# Design review: a minibinder for a Companilactobacillus bacteriocin immunity protein

A tyrosine stands out on one helical face of the bacteriocin immunity protein from Companilactobacillus, with isoleucines beside it and a methionine and several lysines further along the helix. An 80-residue minibinder was modelled with two helices lying against this face.

Target sequence: MNEVISSVNTLLGEFNSTFSDSAIEMEIKKKISKAYISINKLESTKEKYNEIPHALIPLDDFLMQAAVSKKYHFSPEQDRIIKEYKHAYSKSHSGSLGAVLNAAALFHP

Starting binder: MDRKEEKEQPIKDLEKFIENLEKLKKKLKKKKGKKPENVEPFPHMSGKAYKKKKGELEEIEELIEELEELLKELRKELKK

A model of the two together, with the target as the first chain:
């Protein structure tokens, strides 16, 4: 559990660092910060671990909308980071939690 | 060997998150020129019943405060 939390936190920090200050990039960075806060304000390791998929939904939804609307073109590094933080928690969580995030991207939360 | 670096990286990340929110706050104050119309419908004692509509600036200020609390806790942990 600590490994997953640490990996996600590190990847959110890296992700944040890849964006500059355009309006859409600042909004993405705001959502990164909100996800980080949602996870890390919790007291126990177990609570943080269980929160990761829920905290990432608003960020992932915004990223998908930006990509689909073609309002932002992610760099290869940004695409790699997105892929890595999704893998970090989906490998560690039960398949049902990973399926919930994928369903949110395609169907509903 | 690397225990202090492991705890220092989250501190550096939090400082960057706060920096971004401070920039966003500055842009919002400059961009809109006025506060959002956040007039409470009834000033009489029912503030919590209003489902408080936070302006974007208020949301950002709350996020900064939460990040500063996390930063304070991480720095405290580093001294242990």

All structures and outcomes here came from computation, and none was measured at the bench. Each variant was made from the working design, the best binder up to that point.

## Around the target's Tyr36

E6R and L14I changed the binder's first helix, where Glu6 had no lasting partner and Leu14 rested against target Tyr36. The pair was expected to enhance affinity and became the working design. Ile14 still met Tyr36 and Arg6 remained free, so the contacts did not explain the gain.

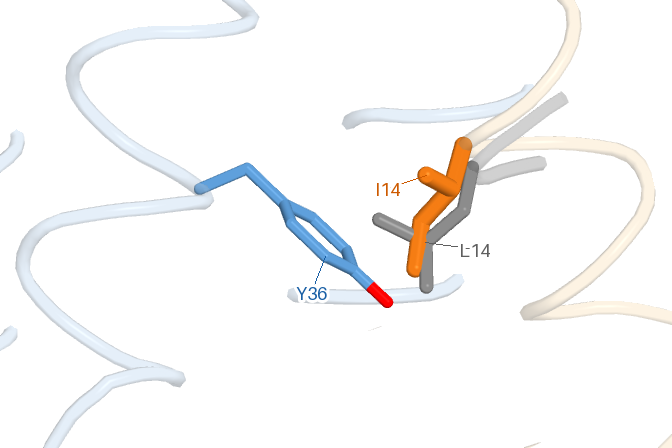
L14I beside target Tyr36, with the old side chain in gray, the new one in orange and the target in blue. These views use one predicted model apiece and draw its polar contacts as dashes; the discussion ignores those that don't recur across predictions.

P10V, L21K, K27V and L67F replaced residues that respectively grazed target Tyr36, touched Lys30, met Asp21 and Met26, and leaned on Ile37. By the model, this variant was far less likely to bind. It could not be placed reliably, leaving the cause unclear.

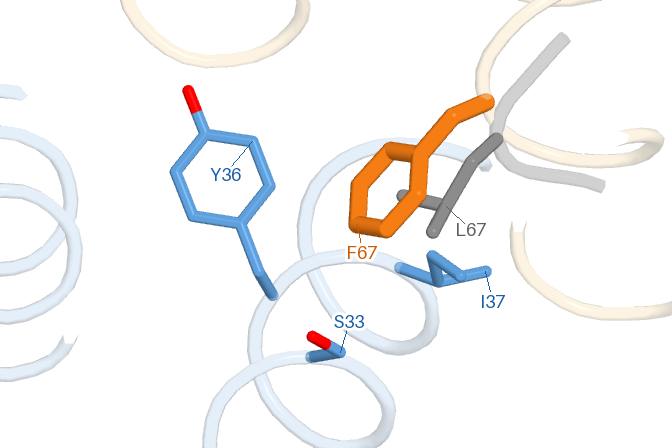
L67F with target Ser33, Tyr36 and Ile37.

P10E and L67F revisited the proline near target Tyr36 and the second-helix leucine against Ile37. Predicted affinity was about the same, and neither edit was kept. Phe67 spread across target Ser33, Tyr36 and Ile37, but the binder shifted and traded contacts elsewhere, perhaps cancelling any benefit.

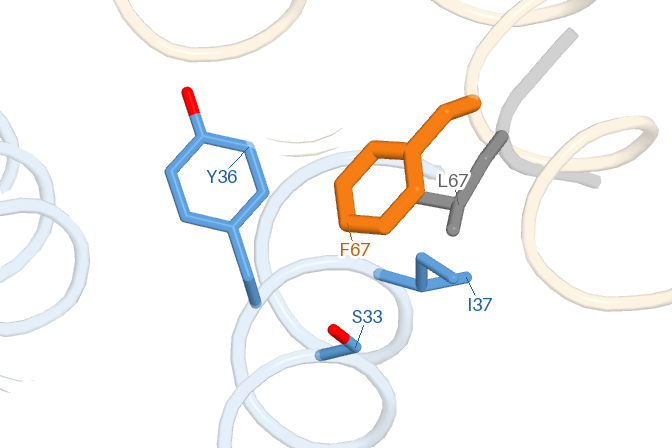
L67F shown against target Ser33, Tyr36 and Ile37.

F17M, L24Q, I60R and L67Y came together. Binder Phe17 had nestled among target Asn16, Ile32, Ser33 and Tyr36, while Leu24 covered Met26 and Lys30, Ile60 brushed Lys30, and Leu67 met Ile37. The set was predicted to destabilize the complex greatly. In a shifted pose, Arg60 paired with target Asp21 and Tyr67 hydrogen-bonded to Asn16 and Ser33, but Met17 and Gln24 largely disengaged. The new polar bonds apparently could not replace the lost hydrophobic packing.

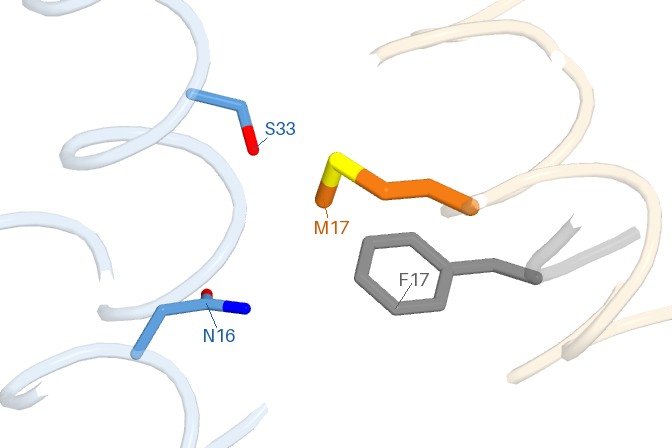
F17M near target Asn16 and Ser33, with the old binder laid onto the new pose.

## The target's Asp21, Met26 and neighbouring lysines

D13L, K23A, K27R and R75K altered an aspartate against target Gly13, two lysines at Asp21 and Met26, and an arginine with no regular partner. The result was expected to be a weaker binder. Leu13 added contact with target Asn9, but Ala23 lost the salt bridge to Asp21 and Arg27 left Met26, which may have outweighed it.

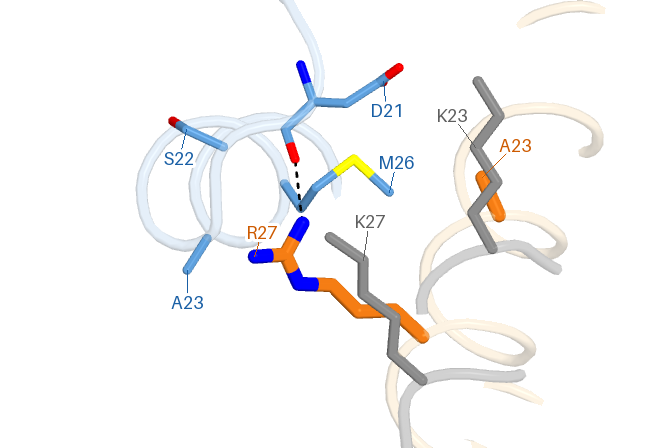
K27R and K23A around target Asp21 and Met26.

L21N and E66Q changed side chains lying against target Lys30 and Ile37, respectively. Predicted stability was essentially unchanged, and the working design stood. Gln66 stayed on Ile37, while Asn21 exchanged packing for a hydrogen bond to target Ser33, plausibly an even trade.

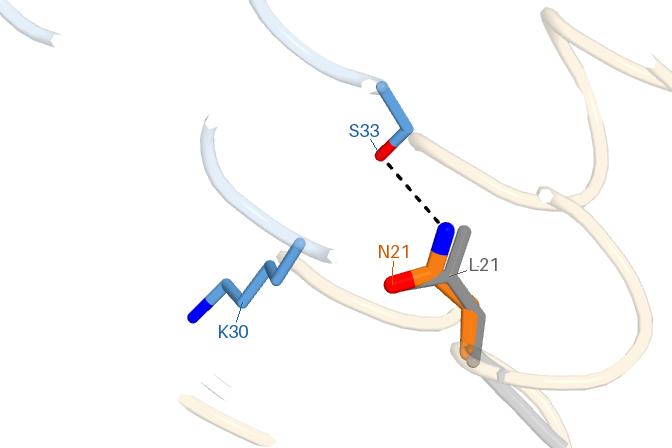
L21N with target Lys30 and Ser33.

L21N returned with K31L and E56S. Binder Leu21 had touched target Lys30, Lys31 had no steady partner, and Glu56 formed a salt bridge to Lys30 near the like-charged target Glu27. These edits were expected to reduce affinity sharply. No dependable pose emerged. Since Asn21 had just been tolerated, suspicion fell on the other edits or the combination.

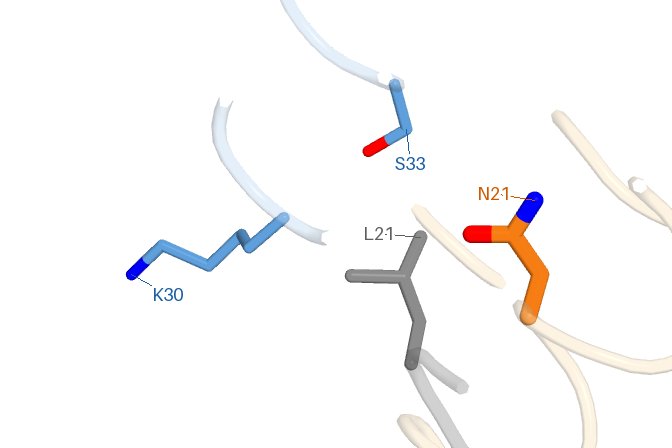
L21N near target Lys30 and Ser33, with the variant laid onto the earlier design's pose.

K23F, K27R, E56D and E59Y altered both the lysines at target Asp21 and Met26 and the glutamates facing target Lys30 and Lys34. A much weaker binder was predicted. Its placement was uncertain, although removing the charges at binder positions 23 and 59 probably cost salt bridges on both helices.

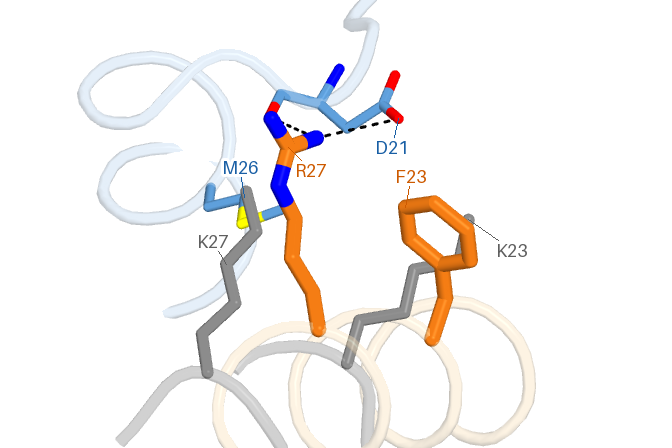
K27R and K23F with target Asp21 and Met26.

N20L, E56S, E59Q and L63M replaced an asparagine bonded to the backbone of target Met26, the same two glutamates, and a leucine against target Lys30, Lys34 and Ile37. The model made binding far less likely and settled on no clear arrangement. Neutralizing both acids opposite the target's lysines was a plausible cause, though not an isolated one.

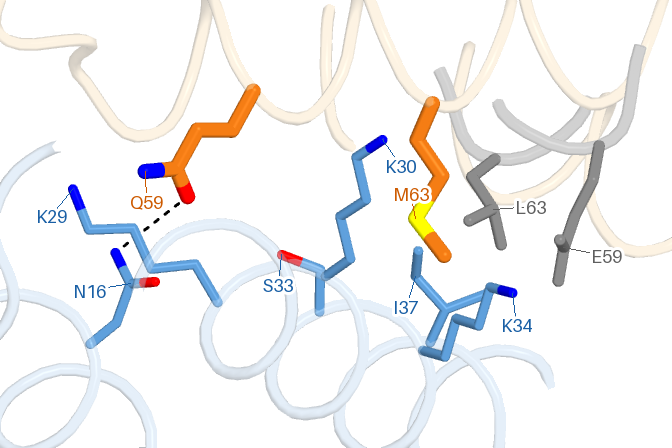
L63M and E59Q near target Lys30, Ser33, Lys34 and Ile37.

F17K, E56P and E59L changed the ring beside target Ile32 and Tyr36 and, again, the glutamates at Lys30 and Lys34. They were predicted to destabilize the complex severely. No contacts could be trusted, but a charge in a hydrophobic site, a proline in a helix and lost salt bridges could each have contributed.

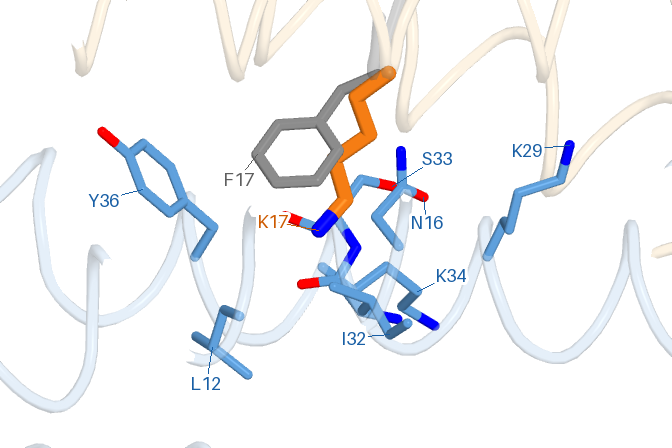
F17K among target Asn16, Ile32, Ser33 and Tyr36, with the variant laid onto the earlier design's pose.

## From the target's Asn9 across to Asn40

P10E, D13L and L67F replaced residues that skimmed target Tyr36, sat on Gly13 and met Ile37. This variant was expected to be a stronger binder and became the working design. Leu13 lay against target Asn9 and Thr10, Phe67 covered Ser33, Tyr36 and Ile37, and Glu10 made only light contact. P10E with L67F had been neutral, so D13L made the difference in this setting, probably through added nonpolar packing, although it had also appeared in an earlier losing set.

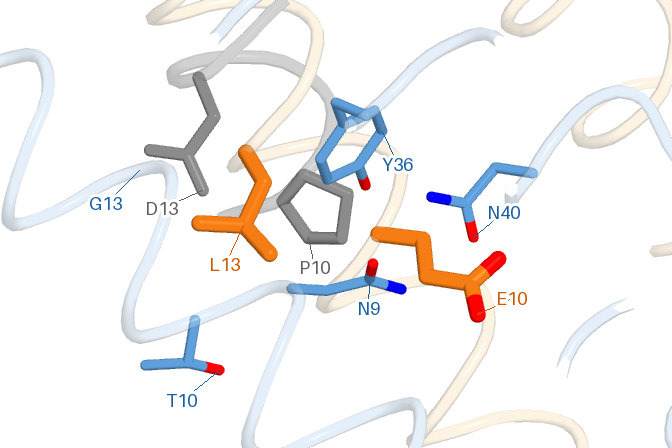
D13L and P10E with target Asn9, Thr10, Gly13 and Tyr36.

L13F and L24I exchanged the leucine on target Asn9 and Thr10 and the one on Asp21, Met26 and Lys29. Expected affinity held about level, so the leucines stayed. Phe13 met target Thr10 and Gly13, and Ile24 met Met26 and Lys30, suggesting some latitude in hydrophobic shape.

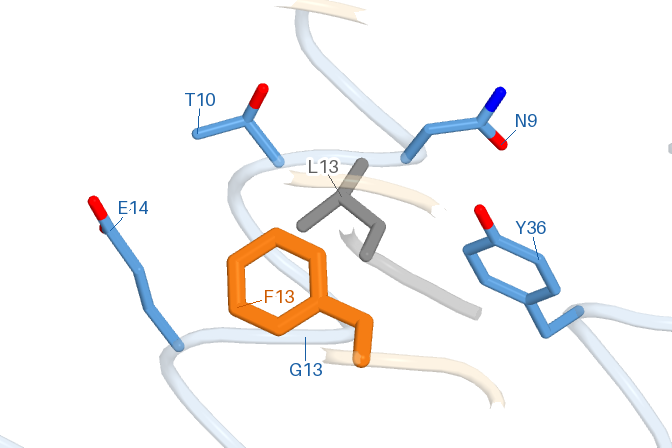
L13F beside target Asn9, Thr10 and Gly13.

E10L, L13I and L70E changed two residues near target Asn9 and a leucine that spanned target Tyr36, Ile37, Asn40 and Lys41. A large drop in affinity was predicted. Leu10 remained peripheral, Ile13 moved to target Gly13, and Glu70 only brushed Tyr36 and Asn40. Putting a charge where leucine had covered Ile37 seemed the likeliest problem.

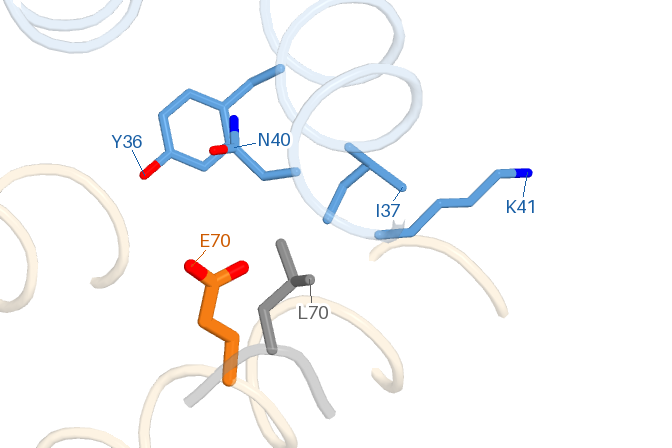
L70E with target Tyr36, Ile37, Asn40 and Lys41.

R6L, F17M, L63Y and E66D followed. Binder Arg6 now reached target Asn2, Phe17 extended from Leu12 across to Tyr36, Leu63 met Lys30, Ser33 and Lys34, and Glu66 touched Ile37. The variant was far less likely to bind, by the model. Met17 no longer reached target Leu12, Gly13 or Ile32, and Leu6 let go of Asn2. Tyr63 and Asp66 stayed in contact, but binder Glu59 lost its bridge to Lys34. A poorly filled site at position 17 probably contributed.

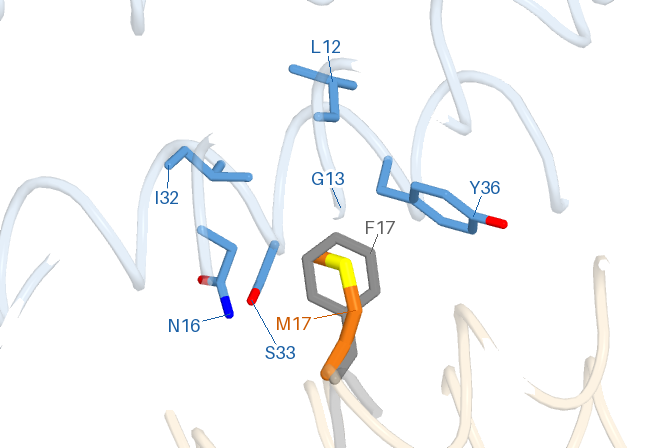
F17M amid target Leu12, Gly13, Asn16, Ile32, Ser33 and Tyr36.

E10D, F17W, L24Q and E59I altered the glutamate grazing target Asn9, that same phenylalanine, the leucine over Met26 and the acid bridging Lys30 and Lys34. Together they were expected to weaken binding greatly. Trp17 kept the ring's partners and added a hydrogen bond to target Ser33, while Asp10 changed little. Gln24 nearly lost contact and Ile59 could form no salt bridges, so the damage may have lain there.

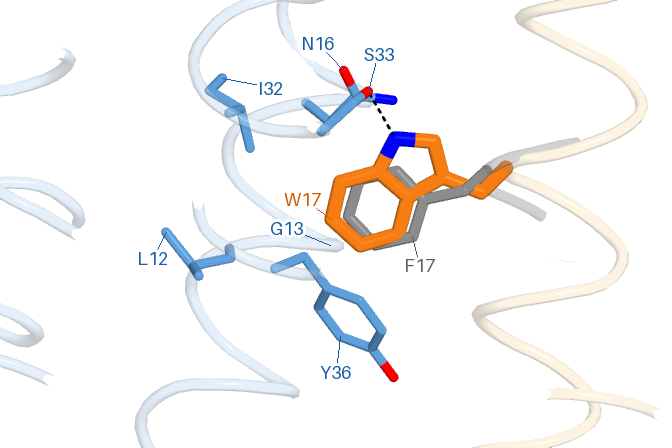
F17W with target Leu12, Asn16, Ile32, Ser33 and Tyr36.

R6F, E10V, L13E and K27P ran along the first helix, replacing contacts with target Asn2, Asn9, Thr10 and Tyr36 and a salt bridge to Asp21. The complex was predicted to be far less stable. The binder found no reliable position, possibly because glutamate undid the packing at position 13 and proline disturbed the helix.

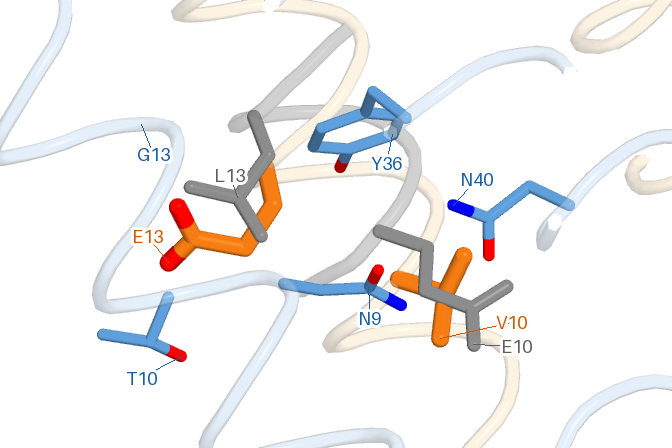
L13E and E10V near target Asn9, Thr10, Gly13 and Tyr36.

R6H, E10Q, F17M and E56T changed the residues at target Asn2, near Asn9, between Leu12 and Tyr36, and opposite Lys30. They were expected to reduce affinity. His6 met target Ser6, Gln10 hydrogen-bonded to Tyr36 and Asn40, Thr56 touched Lys30, and binder Pro41 and Phe42 found partners outside the site. Met17 again missed target Leu12, Gly13 and Ile32, a loss those additions apparently did not repay.

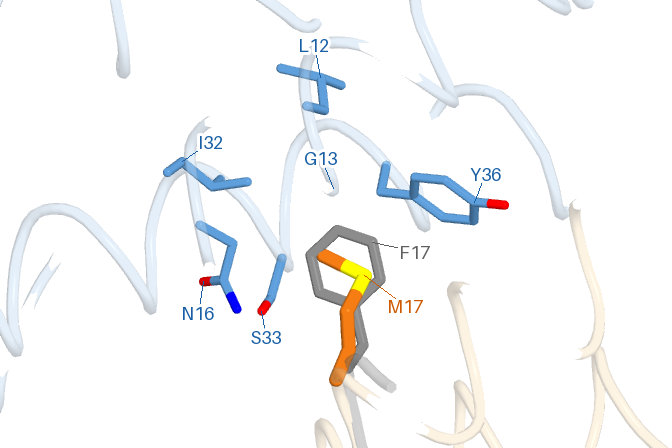
F17M beside target Leu12, Gly13, Asn16, Ile32, Ser33 and Tyr36.

## The target's Asn16, Lys29 and Ser33

N20S, L21N, K52R and E56S replaced an asparagine bonded to target Lys29, a leucine now just brushing Ser33, a free loop lysine, and the glutamate near Lys30 and Glu27. The set was predicted to stabilize the complex and was kept. Ser20 hydrogen-bonded to target Asn16 and Lys29, Asn21 to Ser33, and Ser56 to Lys30, while Arg52 stayed free. Small polar groups may have suited these partners while easing repulsion from Glu27. No edit was isolated, and L21N with E56S had fared badly alongside K31L in an earlier design, so context mattered.

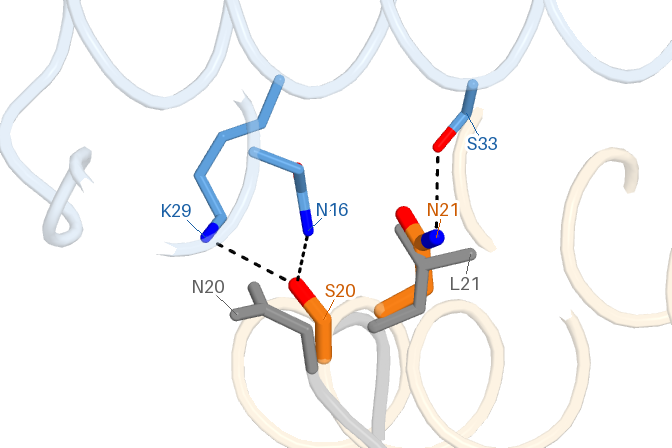
N20S and L21N with target Asn16, Lys29 and Ser33.

## The whole interface

That variant was the best overall and was expected to be a far stronger binder than the start. It carried E6R, P10E, D13L, L14I, N20S, L21N, K52R, E56S and L67F.

Final binder: MDRKERKEQEIKLIEKFIESNEKLKKKLKKKKGKKPENVEPFPHMSGKAYKRKKGSLEEIEELIEEFEELLKELRKELKK

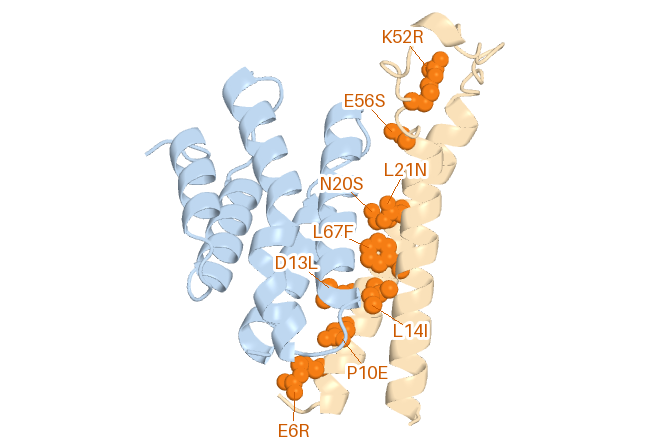
The final complex, with the target in pale blue, the binder in pale orange and side chains that differ from the start as orange spheres.

The predictions favored a hydrophobic centre, with binder Phe17 between target Leu12, Ile32 and Tyr36, supported by Ile14, Phe67 and Leu70 around Tyr36 and Ile37. They also favored nonpolar side chains at binder position 13, over target Thr10, and position 24, over Met26, with Leu63 retained along the target's lysines. Around that packing, the preferred design used small hydrogen-bonding residues at 20, 21 and 56, Glu59 against target Lys30 and Lys34, and Lys27 against target Asp21.

Because every variant combined edits, the warnings remained inferences. The predictions argued against methionine or lysine at binder position 17, glutamine at 24, acids at 13 or 70, removal of the charge at 59, and new prolines within either helix.